Designing a minibinder against dihydrofolate reductase

The binder covers an exposed beta-sheet edge, nearby loops and part of a helix on dihydrofolate reductase from Candidatus Legionella polyplacis. Its first strand pairs with that edge, while its first helix lies across the sheet. All structures and binding outcomes here are computer predictions, not measurements.

Target: MIAVVDKRGALGKNNSLLCYLPDDLKIFKRVTMGLPVIMGRNTFISIGEKPLVGRLNLVLSNRNFNFYKSKYEKNNVKILSSLEDTLNVVKDYKESVVIGGAMVYRKFFPFVSKIYLTVIHNIFKADVYFPKFNINNWKISRKILKLKDDFNPFDFTFYCYVKR

Starting binder: SVDERMDAPLFRLLRRLVAAVSRRLGRPLKPEAIADYLGDGLWAVTVNVYDGDRVVRTYRFRVRARDDRVELFDTEPVREILR

The predicted pose of the binder on its target:
């Protein structure tokens, strides 16, 4: 799974991202390109109701399932109603990535073996948080440190956590 | 928590290196520090310098991370960065 958080594990407030980080979006693209991506309906709306190019987009919707399926389903977009259906689709792939939101992170957390986590070096007001996890059950395989600049308002560290 | 890992000796080294590159080379050049775990406390460190999307300089060395410090196997890249 892949997420962007602040120092306290905050994901956002009022269905908005914490801030815009173009350099983190480049990392996100590198990690996810060519893989199935799993998201909730609210995350699909937040990316403009357009699929991420070059990836199979799996969108979880239980309310209005038939409407979303008829409207958005195509070669690179599947609309799914359950965790079990999603696991059945992705079992045929070498790797897949959960991209949010908070409910989808919680549902899929027991099944992930790798967490890509960008930590913004700031604390934001937030009402939504990434699932707490026991760091002792995970090892860090990669760290990437990026400094703020004219286009990235904060320093951040990207972590790759792998399950022990 | 995630916050508690940010103060590790390896993270402090990475931050020191990227700060030093930023001071020395200036804009528009932009540093990136990458640490890859090799096992048994051993890390491969890469410091890239970007001009836009292009890497124009790369430093590579290995460290062994301890709870209280890092041990360098090759000090020459670090001295070049920090000079």
């Amino acid at each position: 799974m892949i997420a962007v958080v602040d120092k306290r594990g905050a994901l956002g407030k009022n269905n908005s991202l914490l801030c815009y980080l173009p350099d983190d979006l480049k990392i996100f693209k590198r990690v996810t390109m060519g893989l199935p991506v799993i998201m909730g309906r609210n995350t699909f709306i937040s990316i403009g109701e357009k699929p991420l190019v070059g990836r199979l987009n799996l969108v979880l919707s239980n309310r209005n399932f038939n409407f979303y399926k008829s409207k958005y389903e195509k070669n690179n977009v599947k609309i799914l109603s359950s965790l079990e259906d999603t696991l059945n689709v992705v079992k045929d792939y070498k790797e897949s990535v959960v991209i949010g939101g908070a409910m989808v992170y919680r549902k899929f957390f027991p099944f992930v073996s790798k967490i890509y986590l960008t930590v913004i070096h700031n604390i934001f007001k937030a009402d939504v948080y990434f699932p707490k996890f026991n760091i002792n059950n995970w090892k860090i395989s990669r760290k990437i440190l990026k400094l703020k600049d004219d286009f990235n308002p904060f320093d951040f560290t990207f972590y790759c956590y792998v399950k022990r | 928590s995630v916050d508690e890992r940010m103060d590790a000796p390896l993270f402090r080294l990475l931050r020191r290196l990227v700060a030093a590159v930023s001071r020395r080379l200036g804009r528009p050049l932009k540093p990136e520090a990458i640490a890859d775990y090799l096992g048994d406390g051993l890390w491969a460190v890469t410091v890239n310098v970007y001009d836009g999307d292009r890497v124009v300089r790369t430093y590579r060395f290995r460290v062994r991370a301890r709870d209280d410090r890092v041990e360098l196997f090759d000090t020459e890249p670090v001295r070049e960065i920090l000079r």

Each candidate alters the current lead, initially the starting binder, and only improvements are carried forward. The binder has 83 residues, so higher numbers belong to the target; lower numbers are the binder's unless marked otherwise.

1. Q: R15, in the first helix, hydrogen-bonds to H121 and forms a salt bridge with D155. Does R15P impair binding? A: Yes, predicted binding is severely impaired. Proline rests against L145, but both polar links vanish, and M6 and F11 leave H121. Proline probably also strains the helix.

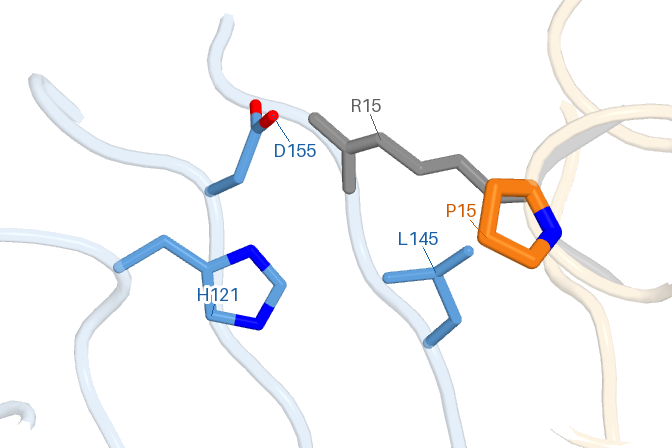
R15P is shown near H121, L145 and D155, with the old side chain gray, the new one orange and target residues blue. In every panel, a dashed line is a polar contact in that particular model; the discussion ignores those that don't recur across predictions.

2. Q: W43, in the second strand, rests against I140. Is W43Y expected to enhance or reduce affinity? A: It is expected to reduce it. Tyrosine only grazes I140, although R5 gains contact with Y161. The smaller ring may cover this patch less well in this pose.

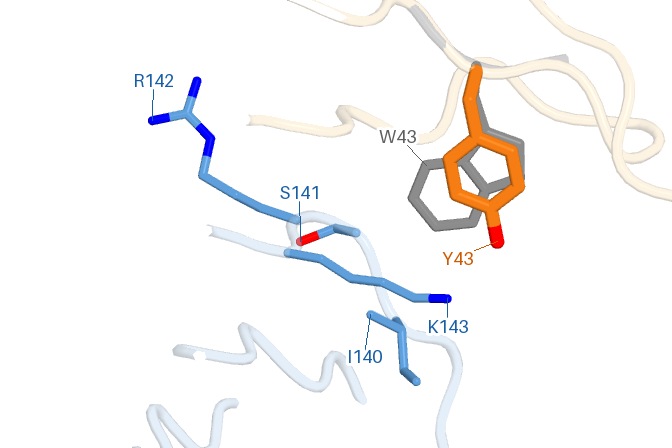
W43Y is shown beside target residues I140 to K143.

3. Q: I34, in the first strand, contacts R142 and I144. Is I34F better, worse or the same as the current lead? A: About the same, by prediction. The binder sits differently, with phenylalanine against I144 and K146, perhaps trading one contact for a comparable one.

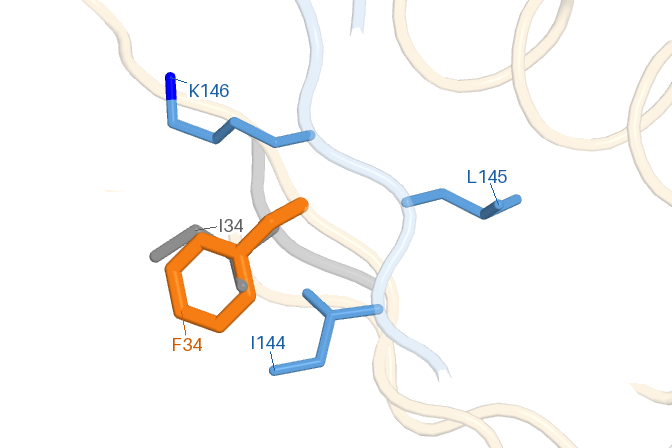
I34F is shown near target I144 to K146, with the old binder overlaid on the new pose.

4. Q: First-strand E32 touches I144 and pairs with the charge of K146; W43 contacts I140. E32K with W43Y: keep or toss? A: Either, as modelled binding hardly moves; the current lead stays. In a different pose, lysine pairs with D149, while tyrosine hydrogen-bonds to K143 and meets L145. These new partners may offset the lost ones.

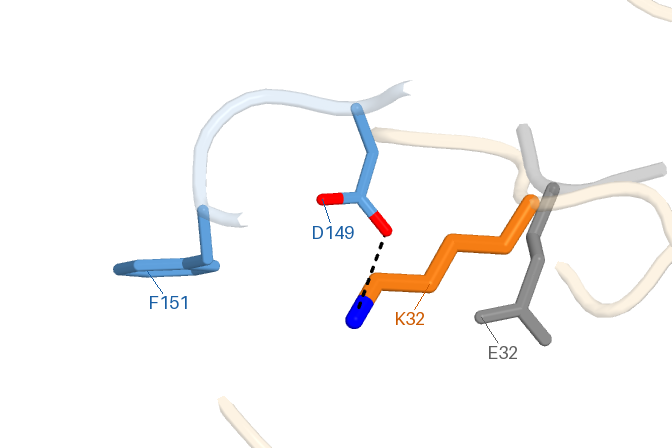
E32K is shown near target D149 and F151, with the old binder overlaid on the new pose.

5. Q: Loop residue R27 forms a salt bridge with D150, and first-strand K30 with target D23 and D149. Do R27M and K30R hurt binding? A: No, predicted binding is essentially unchanged. Arginine preserves both of lysine's bridges, while methionine only brushes D150, suggesting that the loop's bridge is dispensable.

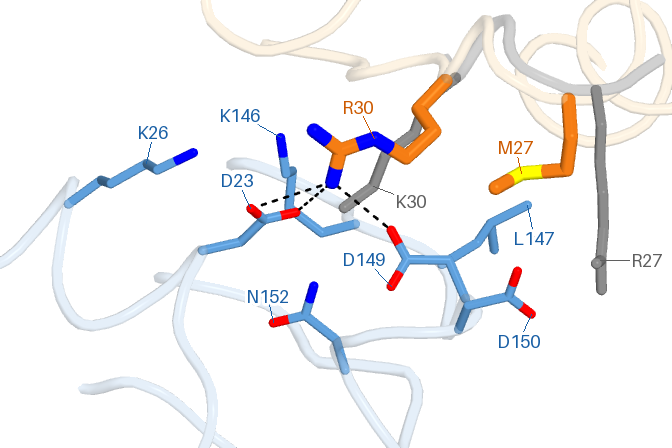
K30R and R27M are shown with target residues including D23, K26, D149 and D150.

6. Q: K30 bridges target D23 and D149, and A35, along the same strand, pairs backbones with K143. Can K30G with A35V out-bind the current lead? A: No, it is predicted to fall short. Valine keeps the backbone bond, but glycine loses both bridges and the pose shifts. Lost charge and a floppier strand are plausible causes, though neither change is tested alone.

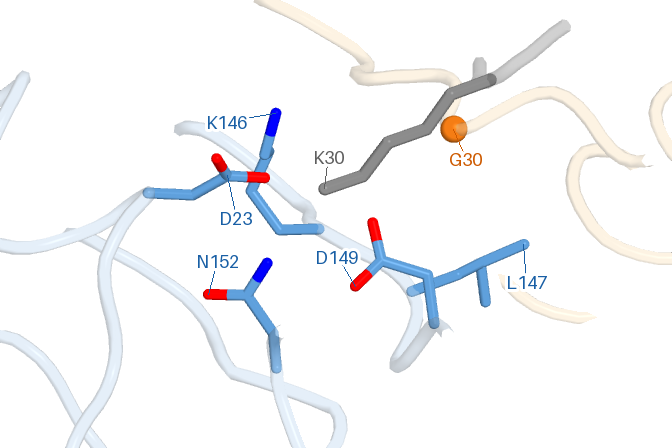
K30G is shown with target residues including D23, K146 and D149.

7. Q: A8, in the first helix, has no lasting target contact; first-strand A33 pairs backbones with L145. Do A8P and A33H impair binding? A: Yes, computed binding is greatly impaired. Histidine keeps the backbone bond and leans on L145, but the links from R15 to H121, V18 to L145 and R27 to D150 go. Proline may distort the helix, though histidine could share the blame.

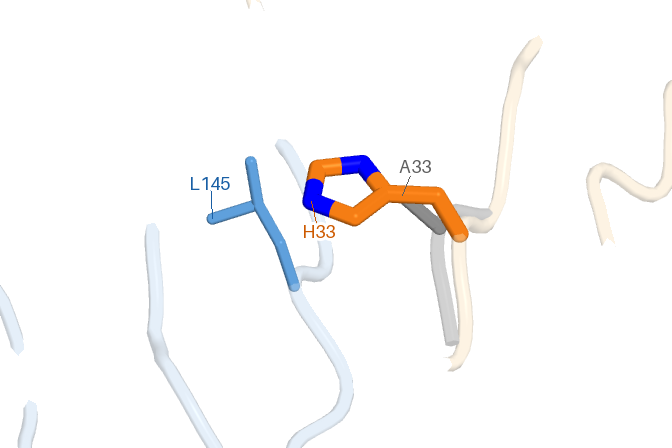
A33H is shown beside target L145.

8. Q: L10, in the first helix, grazes K143, while E32 contacts I144 and K146. Is L10V with E32L expected to enhance or reduce affinity? A: It is expected to do neither. The binder shifts, valine meets L145, and leucine keeps I144 but loses the K146 salt bridge. A new bridge from D7 to K143 may compensate.

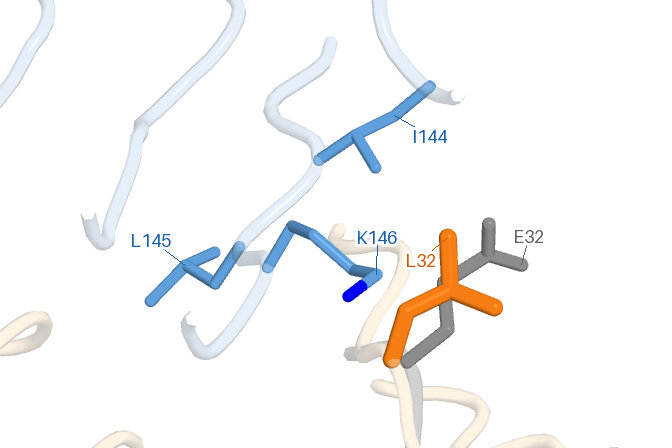
E32L is shown near target I144, L145 and K146.

9. Q: First-strand Y37 lies against S141 and pairs with its backbone. Is Y37E better, worse or the same for binding? A: The prediction is about the same. Glutamate retains both interactions and adds a salt bridge with K139. Backbone pairing probably matters more here than the side chain.

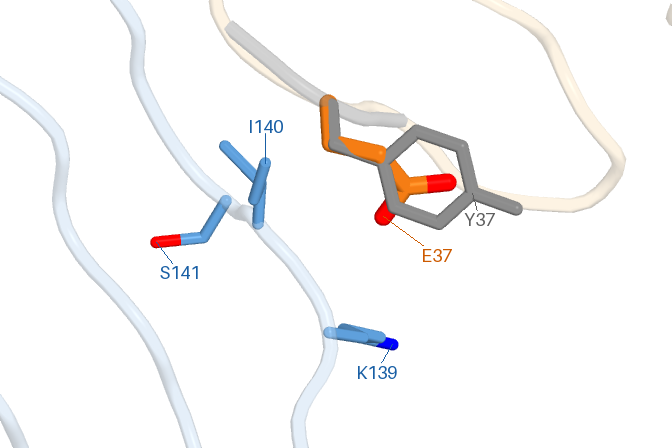
Y37E is shown near target K139, I140 and S141.

10. Q: R5, in the first helix, skims I135 and Y161; loop residue D53 forms a salt bridge with target K26. R5Y with D53Y: keep or toss? A: Toss; predicted binding worsens. Y5 settles against I135, Y159 and Y161, but Y53 scarcely reaches target K26. The lost bridge may outweigh the added packing.

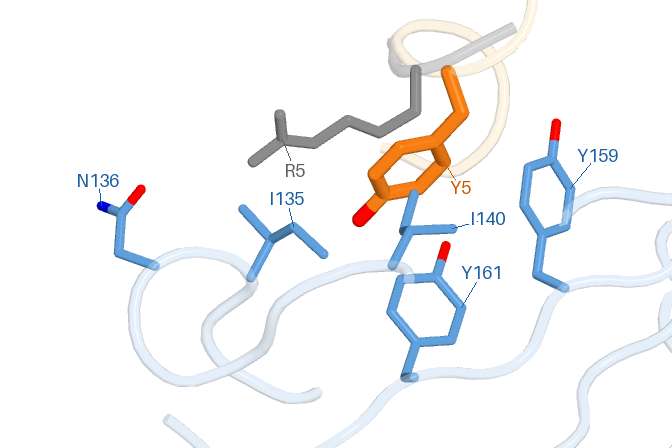
R5Y is shown with target residues including I135, Y159 and Y161.

11. Q: L10 makes only glancing contact with K143. Does L10I hurt binding? A: Yes, it hurts modelled binding badly. Isoleucine sits against K143, and R27 loses its bridge to D150. These contacts do not explain so large a drop, since candidate 5 loses that bridge harmlessly.

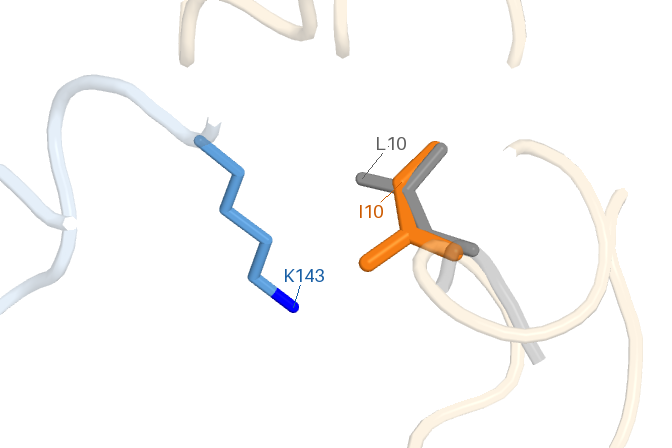
L10I is shown beside target K143.

12. Q: D3, in the first helix, brushes target K7; E32 contacts I144 and bridges to K146. Can D3Y with E32F out-bind the current lead? A: No, it falls short in the prediction. Tyrosine meets target K7 and H121, and phenylalanine keeps both neighbours without the salt bridge. The pose shifts and several helix contacts are exchanged, leaving no clear single cause.

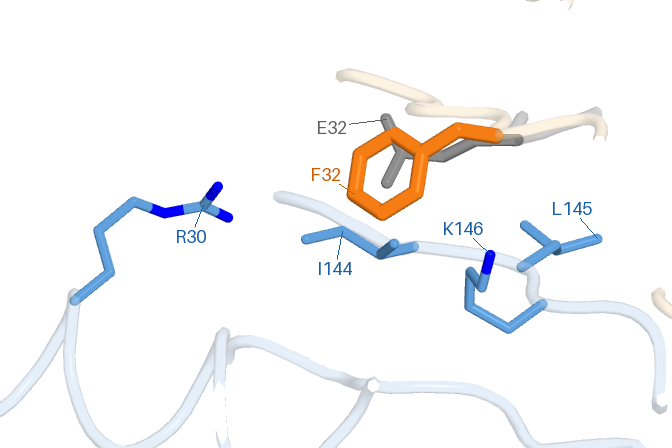
E32F is shown near target R30, I144, L145 and K146.

13. Q: W43 lies against I140. Does W43P impair binding? A: No, predicted binding is left about intact. Proline makes no lasting contact, but the binder shifts so that D3 reaches I140, and both D3 and D7 engage K143. This rearrangement may make up for the missing ring.

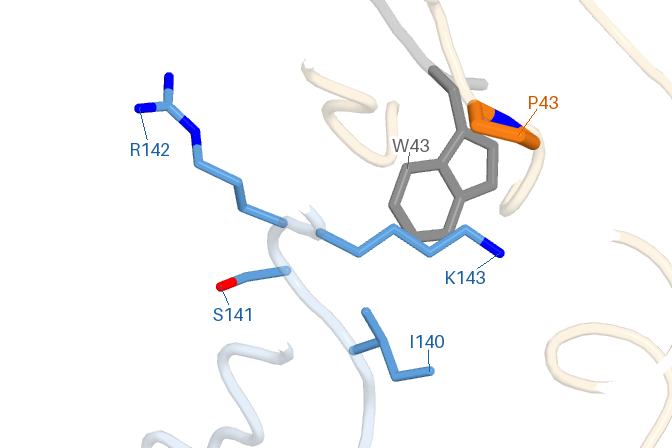
W43P is shown beside target residues I140 to K143.

14. Q: P31, in the first strand, hardly reaches L147. Is P31A expected to enhance or reduce affinity? A: It is expected to enhance it, and this becomes the current lead. Alanine has the backbone NH that proline lacks and hydrogen-bonds to the backbone of L147, which probably helps by extending the strand pairing. The binder also shifts: D3 and D7 engage K143, while M6 and R15 release H121.

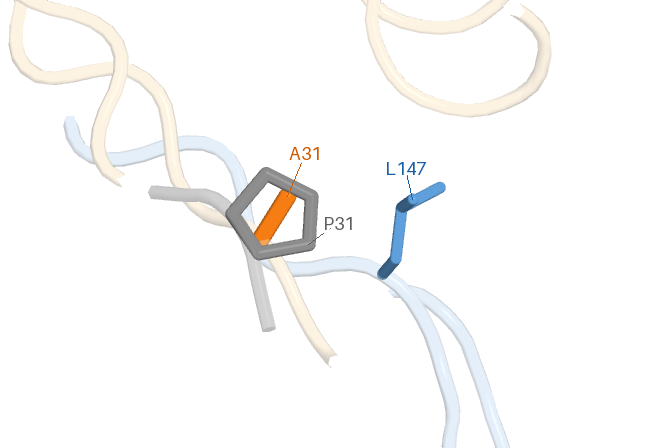
P31A is shown beside target L147.

15. Q: V18, in the first helix, now only skims L147; second-strand V49 has no stable target contact. Is V18R with V49L better, worse or the same as the current lead? A: Better in predicted binding, so both changes are carried forward. Arginine lies along L147 and hydrogen-bonds to the backbone of K148, and A31 also closes against L147. Arginine's reach is the likely reason, though L49, still off the interface, could help indirectly.

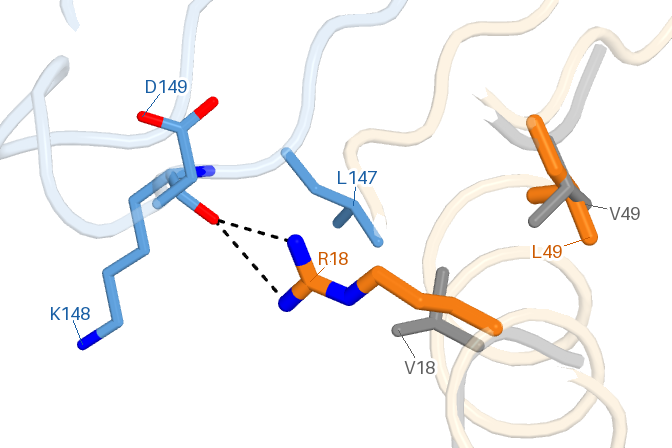
V18R and V49L are shown with target L147, K148 and D149.

16. Q: L10 now rests on L145, and D53 still bridges to target K26. L10W with D53Y: keep or toss? A: Toss; computed binding worsens. Tryptophan contacts K143 and L145, but the bridge to target K26 disappears, as does D3's hydrogen bond to K143. Both losses may matter, and the two changes cannot be separated.

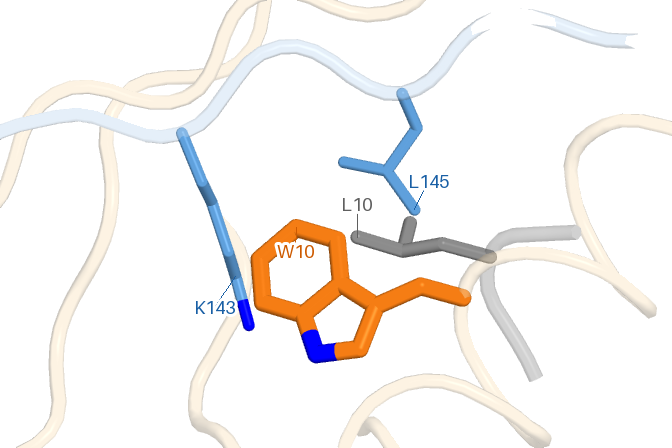
L10W is shown near target K143 and L145.

The best design is candidate 15, which carries V18R, P31A and V49L and is predicted to bind far better than the start, with a confidently modelled interface.

Final binder: SVDERMDAPLFRLLRRLRAAVSRRLGRPLKAEAIADYLGDGLWAVTVNLYDGDRVVRTYRFRVRARDDRVELFDTEPVREILR

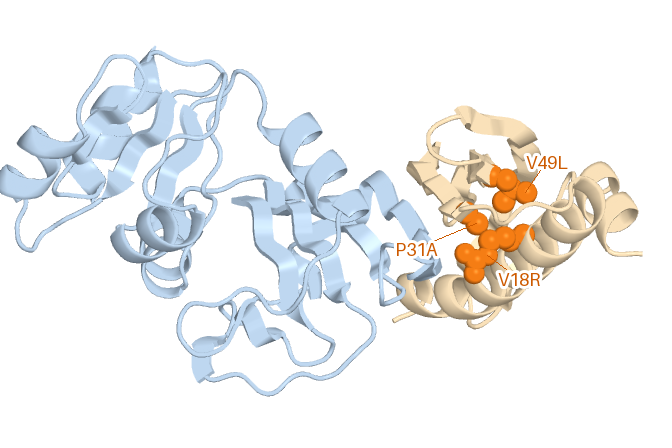
The final complex shows the target in pale blue, the binder in pale orange and the side chains that differ from the start as orange spheres.

The predictions favor a binder strand whose backbone pairs at positions 31, 33, 35 and 37 with target L147, L145, K143 and S141. Alanine suits the first three, while position 37 accepts tyrosine or glutamate. On the helix, hydrophobic L10, F11 and L14 cover the L145 and L147 patch, and the long arginines at 15 and 18 reach D155 and the backbone of K148.

Around this core, the favored design matches charges: a positive residue at 30 faces target D23, and acidic residues at 7, 36 and 53 face target K143, R142 and K26. Positions 27, 32, 34 and 43 tolerate some changes, though often with an altered pose. The predictions argue against proline at 31 or within the first helix, isoleucine at 10 and W43Y alone. Less certainly, since the evidence comes from paired changes, they also disfavor removing the charge at 30 or 53.